Mutating a minibinder against a bacterial sulfurtransferase

The starting design was a small helical protein of 86 residues, lying against a bacterial sulfurtransferase with its first two helices and the loop that followed them. Structures and binding changes alike were predicted by computer, and none was checked by experiment.

Target sequence: MAKTFQNMVEEARQDVSPVSPEEAQHKIEQNPNTLVVDVREPSGIAETGSIPGSLNVPLGTLAIGADQQLPEEMRNAELQDRSRPVITTCALGGQATLAAKTLKDMGFTDVRFIEEGFKGWQEAGLPVEHRTTSG

Starting binder: SEEEERERRARALVRFWLRIMEKIGEAFERGEPAAEIIFERNLRRLRRSRDLSRELKREIIREFRRRHRRSLSRFVRRQIRRFLRE

Predicted complex (target, then binder):
Amino acid sequence: MAKTFQNMVEEARQDVSPVSPEEAQHKIEQNPNTLVVDVREPSGIAETGSIPGSLNVPLGTLAIGADQQLPEEMRNAELQDRSRPVITTCALGGQATLAAKTLKDMGFTDVRFIEEGFKGWQEAGLPVEHRTTSG
Amino acid sequence: SEEEERERRARALVRFWLRIMEKIGEAFERGEPAAEIIFERNLRRLRRSRDLSRELKREIIREFRRRHRRSLSRFVRRQIRRFLRE
């Protein structure tokens, strides 16, 4: 039977752990090596801003950027350390859940996703930053 | 007012970055091998912020230097000087 998007998110949630926005903020502040990966398209980030210090890697290129066997020019240098704690985010939480599952399957040892995505972060009143794009 | 709200958001960002920089400084004090690369990554991200004035960014970095000066490598001190010269 073909899976729906929601089926895929539900399956992924069995393997990866959510964090609340406040828990995510605490983890980021306590360990500055924590990588927040925002999997939205750049236009969405331009509209709302992002979590301070986050890295934008759209979901469609995430696995390629995190790969360790593809040619070096296809990889994202910040995604090459499997021991680095990662928190994924998106607009509402579903794509971030799939992103977290992808990275866990690729060998990342500490991957969480933000419950309700950036919407939850904003509604919690947490700091938001607007930045120039970077790889 | 809008001005007051903007100032509140900037203060929240300053507090966030001060907390990040303090943890990086503690990593330098512990001699952690990764402290320099973590510093470089965060300095780059702070520099790109459009919600903090240049002066607020400088204040954050001056506080970091003041608190952790004895634990910073020559490389890191050079990066700080470059950052502050704007």

The binder's first helix laid Leu13, Phe16, Ile20 and Ile24 across a patch formed by the target's Ile28, Pro32 and Pro52. The second helix faced the target's Glu78, Arg84 and Arg131 with a row of arginines, and binder residues 49 to 51 ran alongside the target's Glu129 and His130. Each design below was compared with the best one up to that point, called the parent sequence.

The first design put tyrosine in place of Trp17 and glutamate in place of Arg48, and it ranked better. Tyrosine preserved the hydrogen bond to the target's Glu129. Arg48 had sat near the target's Arg131, positive against positive, whereas glutamate rested against that residue and made a backbone hydrogen bond with the target's Thr132. Relief of repulsion was a plausible cause, though neither mutation was tested alone. Both were carried forward.

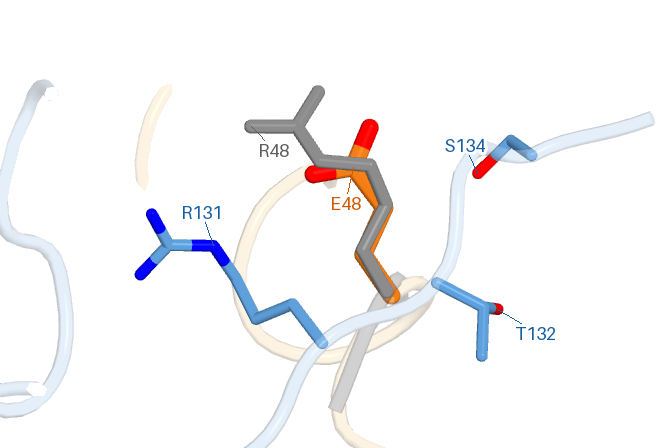
Glutamate in place of Arg48 near the target's Arg131 and Thr132, with the old side chain gray, the new one orange and target residues blue. Throughout, dashed lines are the polar contacts of just the one model drawn; the text goes by what most predictions agree on, which may be fewer bonds.

With glutamate in place of Arg9, tyrosine in place of Arg19 and proline in place of Glu48, the next design ranked far worse. Tyr19 gave up a salt bridge to the target's Glu29 and hydrogen-bonded to the target's Gln30, which the binder's Lys23 no longer reached. Proline kept the contacts at position 48 but removed a negative charge, and position 9 had only grazed the target. The lost charge pairing may have mattered.

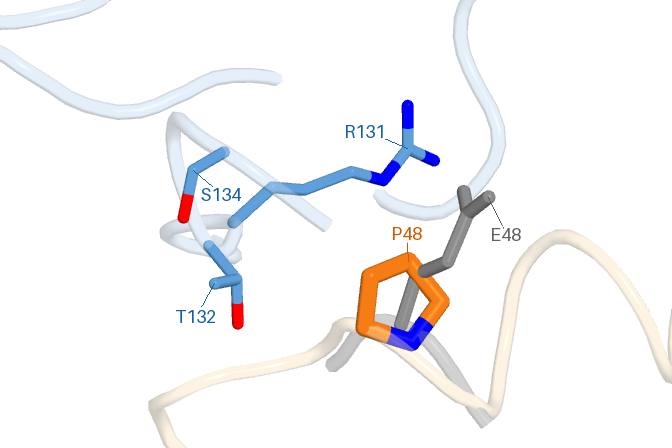
Proline in place of Glu48, beside the target's Arg131 and Thr132.

Tyrosine in place of each of Leu13, Arg41 and Arg50 made the binder far less likely to bind, by the model. The complex could not be modelled reliably, so the new contacts were unknown. Leu13 had fitted against the target's Pro52 and Glu129, where a larger ring might have been crowded, but any of the three mutations could have been responsible.

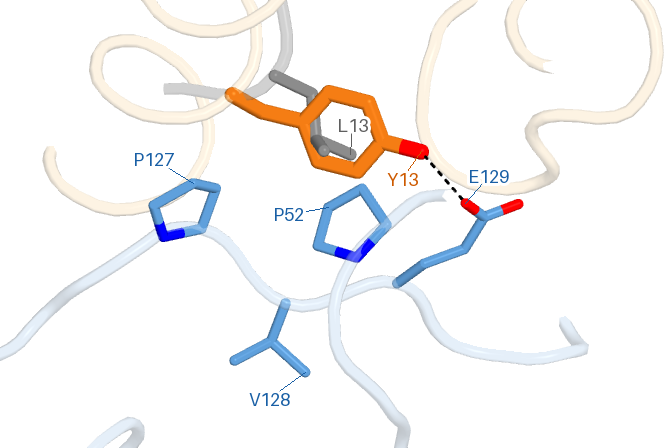
Tyrosine in place of Leu13, with the target's Pro52, Pro127, Val128 and Glu129.

A design carrying lysine in place of Arg19, serine in place of Lys23 and arginine in place of Asp51 ranked lower. Lysine, though still positive, lost the salt bridge to the target's Glu29, and the short serine bonded to that residue's backbone instead of reaching Gln30. Arg51 exchanged aspartate's hydrogen bond to the target's His130 backbone for one to Val128. The new bonds apparently did not make up for the old.

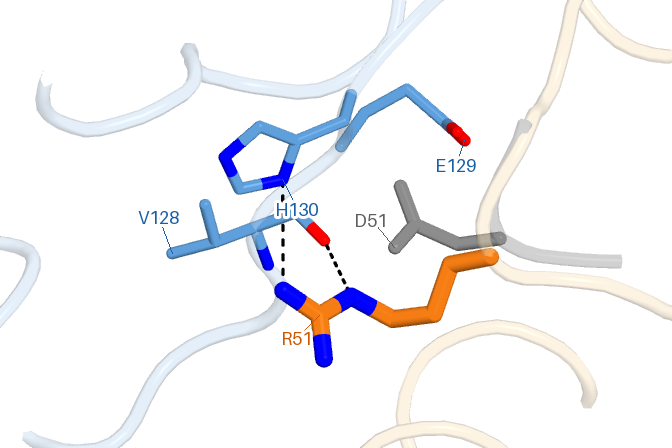
Arginine in place of Asp51, next to the target's Val128, Glu129 and His130.

Aspartate in place of Arg41, on its own, was predicted to be harmful. The arginine lay close to the target's Arg84, so reversing its charge might have looked attractive. However, it also hydrogen-bonded to the target's Asn33 and formed a salt bridge with Glu78. Aspartate lost both and set its own negative charge near Glu78, so it probably just swapped one repulsion for another.

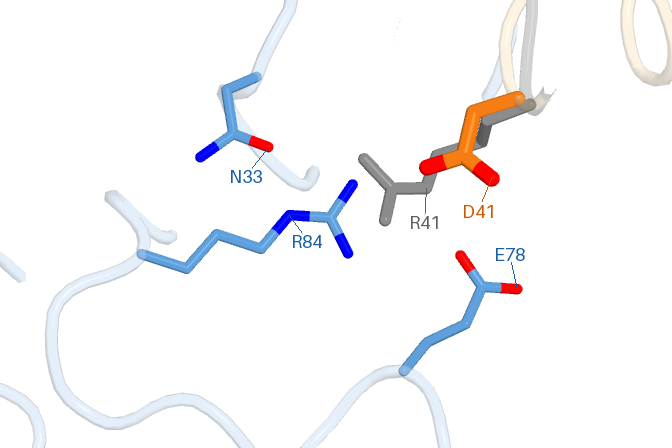
Aspartate in place of Arg41, among the target's Asn33, Glu78 and Arg84.

Serine in place of Leu18, together with glutamate in place of Arg50, left the ranking about the same. Position 18 lay off the interface. Glu50 lost the backbone pairing with the target's His130 but gained hydrogen bonds to Thr132, perhaps an even trade. Neither mutation was kept.

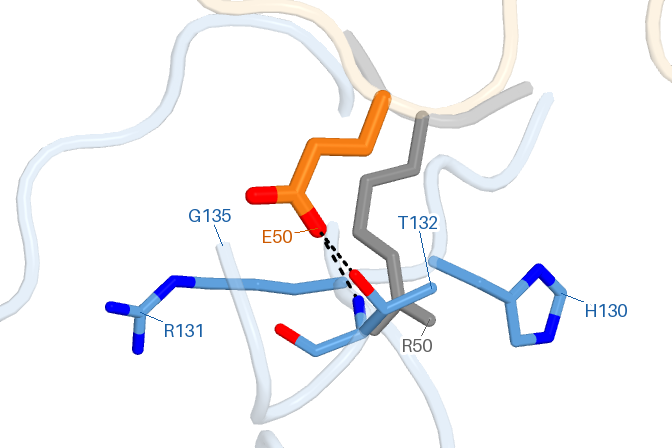
Glutamate in place of Arg50, near the target's His130, Arg131 and Thr132.

Next came lysine in place of Ala12, valine in place of Ile20 and glycine in place of Arg69, and the design ranked higher. Alanine had touched the target's Pro127, and the longer lysine also reached the backbone of the target's Gly125 with a hydrogen bond. The smaller Val20 kept contact with the target's Pro32 but withdrew from Ile28 and Glu29, while position 69 was away from the target. The lysine offered the likeliest explanation, though it was not isolated. This design became the parent sequence.

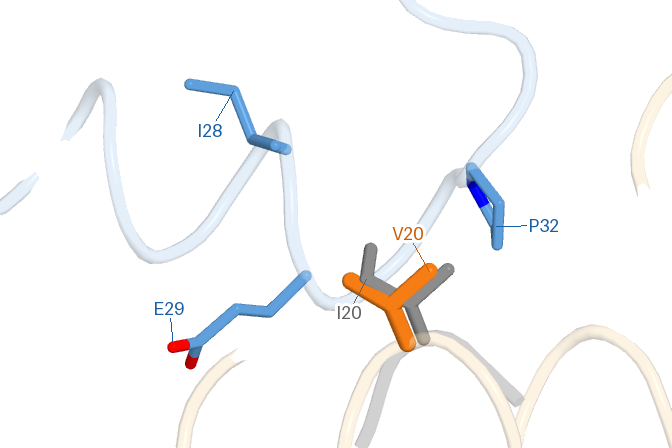
Valine in place of Ile20, facing the target's Ile28, Glu29 and Pro32.

Combining tyrosine in place of Arg19 with methionine in place of Glu48 was predicted to be very harmful. Tyr19 again lost the salt bridge to the target's Glu29 and seemed to take Gln30 from the binder's Lys23. Methionine kept the backbone pairing with the target's Thr132 but offered no charge to complement Arg131. Both designs with Tyr19 also lacked Glu48, so the two effects could not be separated.

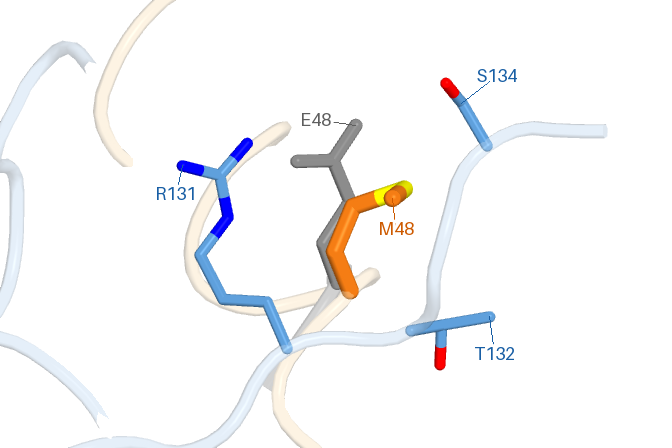
Methionine in place of Glu48, beside the target's Arg131 and Thr132.

The binder ranked worse with aspartate in place of Lys12 and proline in place of Arg41. Aspartate could not donate a hydrogen bond to the target's Gly125 backbone. Proline touched the target's Glu78 but lost the bonds to it and to Asn33. Having no backbone amide hydrogen, proline may also have strained the helix.

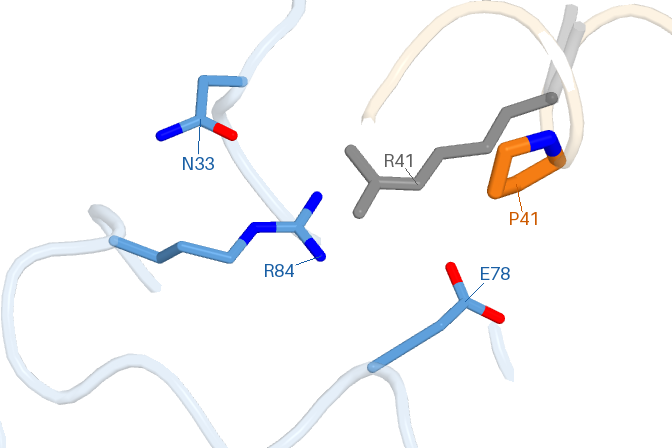
Proline in place of Arg41, with the target's Asn33, Glu78 and Arg84.

Glutamate in place of Lys23, tyrosine in place of Ile38 and glutamine in place of Asp51 together ranked far lower. Glu23 lost the hydrogen bond to the target's Gln30, and Tyr38 reached no partners beyond those of isoleucine, the target's Pro32 and Asn33. Gln51 let go of the target's His130 and bonded to the Val128 backbone. As with arginine at 51, this suggested that the short aspartate suited that spot, although other mutations were present each time.

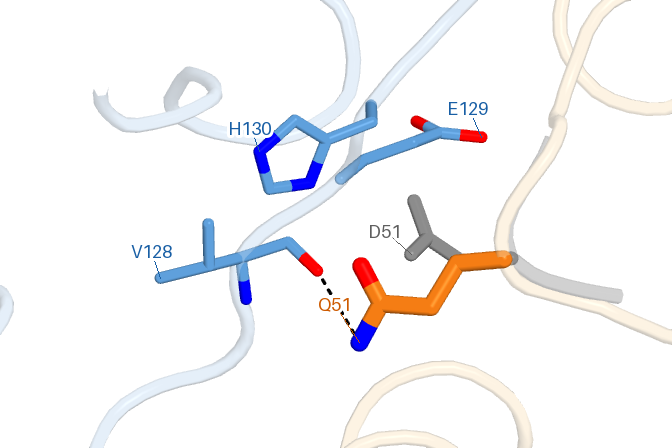
Glutamine in place of Asp51, near the target's Val128, Glu129 and His130.

With phenylalanine in place of Arg41 and valine in place of Ile60, the design was less likely to bind, by the model. The ring lay against the target's Leu35 and Glu78 but could not replace arginine's polar bonds, and the binder's Arg45 lost its hydrogen bond to the target's Gly53 backbone. Since position 60 was outside the interface, the change at 41 was the likelier cause.

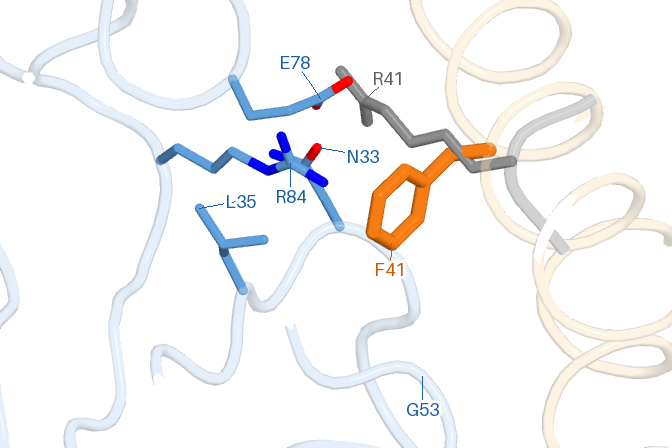
Phenylalanine in place of Arg41, among the target's Asn33, Leu35, Glu78 and Arg84.

Glutamine in place of Leu56 was predicted to be harmless, with no real gain. Neither side chain, on the binder's third helix, made lasting contact with the target. The parent sequence stayed as it was.

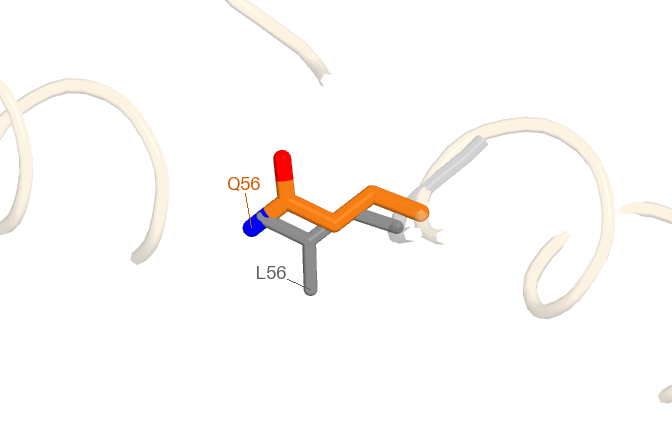
Glutamine in place of Leu56, with no target residue near enough to be drawn.

Tryptophan in place of Asn42, again a single mutation, ranked better. Asparagine had only brushed the target's Pro32. The broad indole ring settled against the target's Ile28, Pro32, Pro52 and Gly53, and it hydrogen-bonded to the Pro32 backbone. Tryptophan probably suited this site because it could cover a largely nonpolar surface while satisfying a carbonyl oxygen there. It joined the parent sequence.

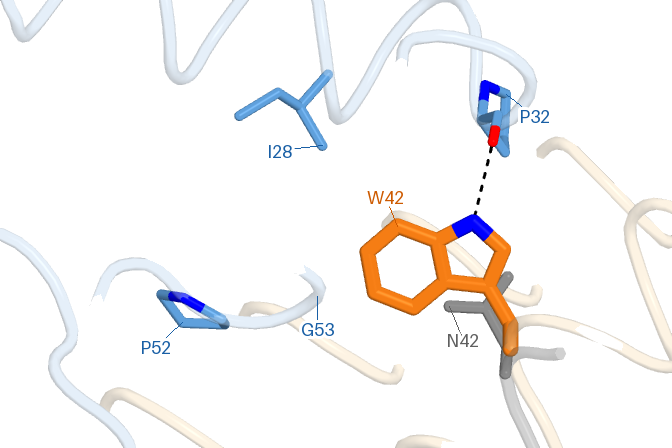
Tryptophan in place of Asn42, with the target's Ile28, Pro32, Pro52 and Gly53.

Tested alone, glutamate in place of Arg50 ranked about level with the parent sequence and was not adopted. The backbone pairing with the target's His130 survived, as did contact with Arg131 and Thr132. Because even a charge reversal made little difference, this position seemed to depend little on its side chain's charge.

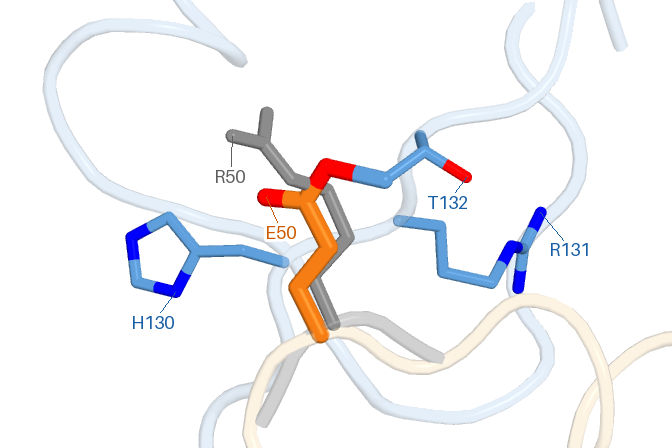
Glutamate in place of Arg50, alongside the target's His130, Arg131 and Thr132.

Lysine in place of Ala34, glutamate in place of Arg50 and alanine in place of Arg85 were together predicted to be neutral. Lys34 formed a new salt bridge with the target's Asp81, Glu50 kept the existing contacts, and position 85 stayed clear of the target. Salt bridges at the edge of an interface often add little because water competes for both charges, which may have applied here. None of these mutations was retained.

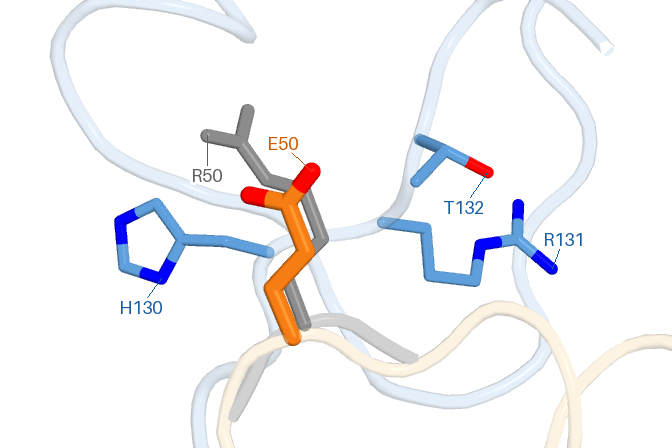
Glutamate in place of Arg50, shown with the target's His130, Arg131 and Thr132.

A design with tyrosine in place of Phe16, lysine in place of Arg41 and asparagine in place of Arg44 ranked far worse. Tyr16 gained a hydrogen bond to the target's Pro52 backbone but lost touch with Ile28. Lys41 formed a salt bridge with the target's Glu78 yet missed Asn33, and Asn44 lost arginine's salt bridge to Glu78. Even mutations as conservative as those at 16 and 41 thus altered contacts, though their shares of the loss were unknown.

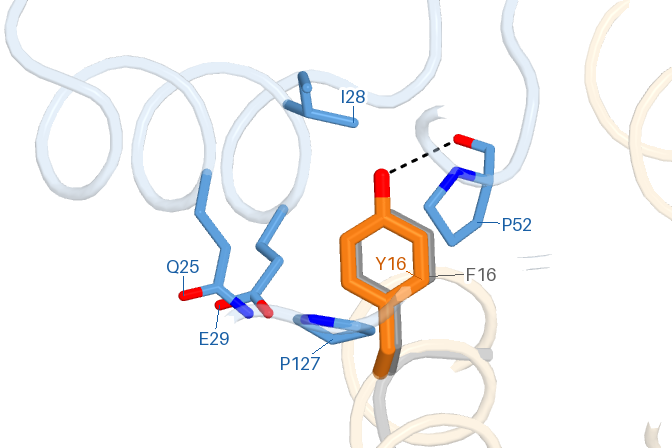
Tyrosine in place of Phe16, among the target's Gln25, Ile28, Glu29, Pro52 and Pro127.

Glutamate in place of Lys12, asparagine in place of Val20 and glutamine in place of Arg45 were predicted to be strongly harmful in combination. Glu12 lost the bond to the target's Gly125, and the polar Asn20 left the target's Pro32 for the Ile28 backbone. Gln45 still bonded to the target's Gly53 but lost the salt bridge with Glu78. The binder's Phe16 also shed contacts, suggesting that the first helix sat less snugly.

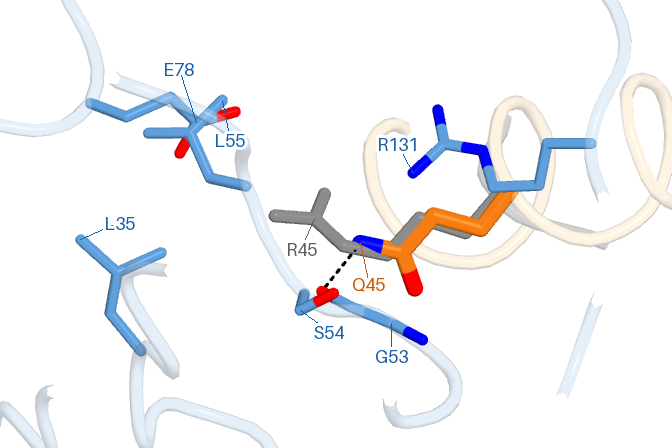
Glutamine in place of Arg45, near the target's Gly53, Ser54, Glu78 and Arg131.

Methionine in place of Phe28, glutamate in place of Arg50 and lysine in place of Arg67 ranked neither higher nor lower to any clear degree. Binder positions 28 and 67 lay off the interface. Glu50 added a hydrogen bond to the target's Thr132 backbone without evident benefit, and the parent sequence was unchanged.

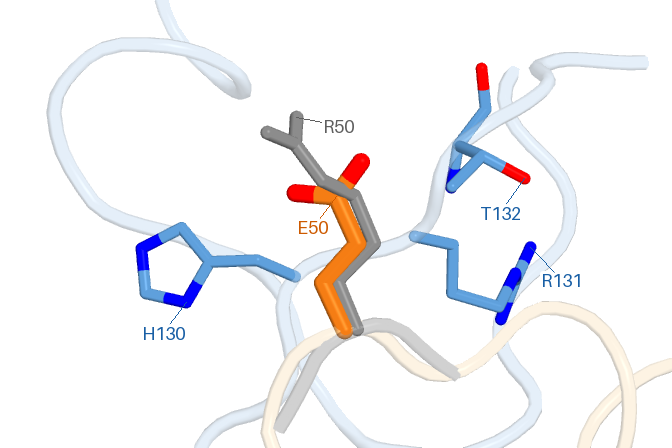
Glutamate in place of Arg50, next to the target's His130, Arg131 and Thr132.

The best design overall was therefore the one that introduced Trp42, which also carried Lys12, Tyr17, Val20, Glu48 and Gly69. It ranked far better than the starting design, and its interface was predicted with confidence.

Final binder: SEEEERERRARKLVRFYLRVMEKIGEAFERGEPAAEIIFERWLRRLRESRDLSRELKREIIREFRRRHGRSLSRFVRRQIRRFLRE

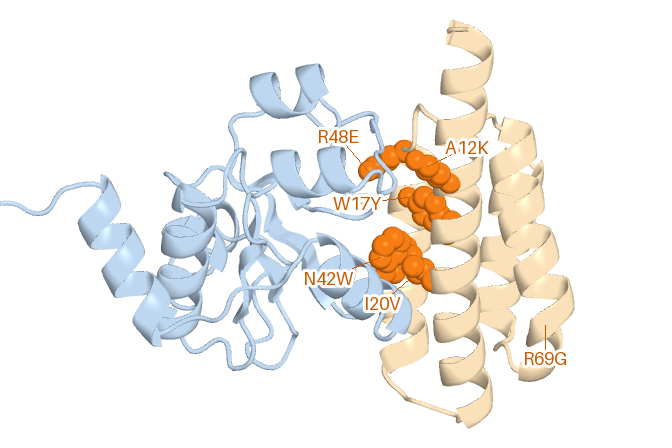
The whole final complex, with the target pale blue, the binder pale orange and side chains that differ from the start as orange spheres.

Against this target, the predictions favored nonpolar cover for the patch around its Ile28, Pro32 and Pro52. Tryptophan at binder position 42 had the clearest support, and Leu13, Phe16, Val20, Ile24 and Ile38 completed that surface. Around it, the favored binder residues were Lys12 for the target's Gly125 backbone, Tyr17 and Ser49 for Glu129, Arg19 for Glu29, Lys23 for Gln30 and Asp51 for His130. The second helix did best with Arg41 reaching the target's Asn33, Arg44 and Arg45 pairing with Glu78, and Glu48 forming a salt bridge with Arg131. Position 50 accepted either arginine or glutamate.

The predictions argued against replacing Arg41, especially with an acid. Less certainly, because these mutations came in groups, they disfavored acidic residues at 12 or 23, tyrosine at 19, loss of the negative charge at 48 or 51, and added polar groups on the nonpolar face.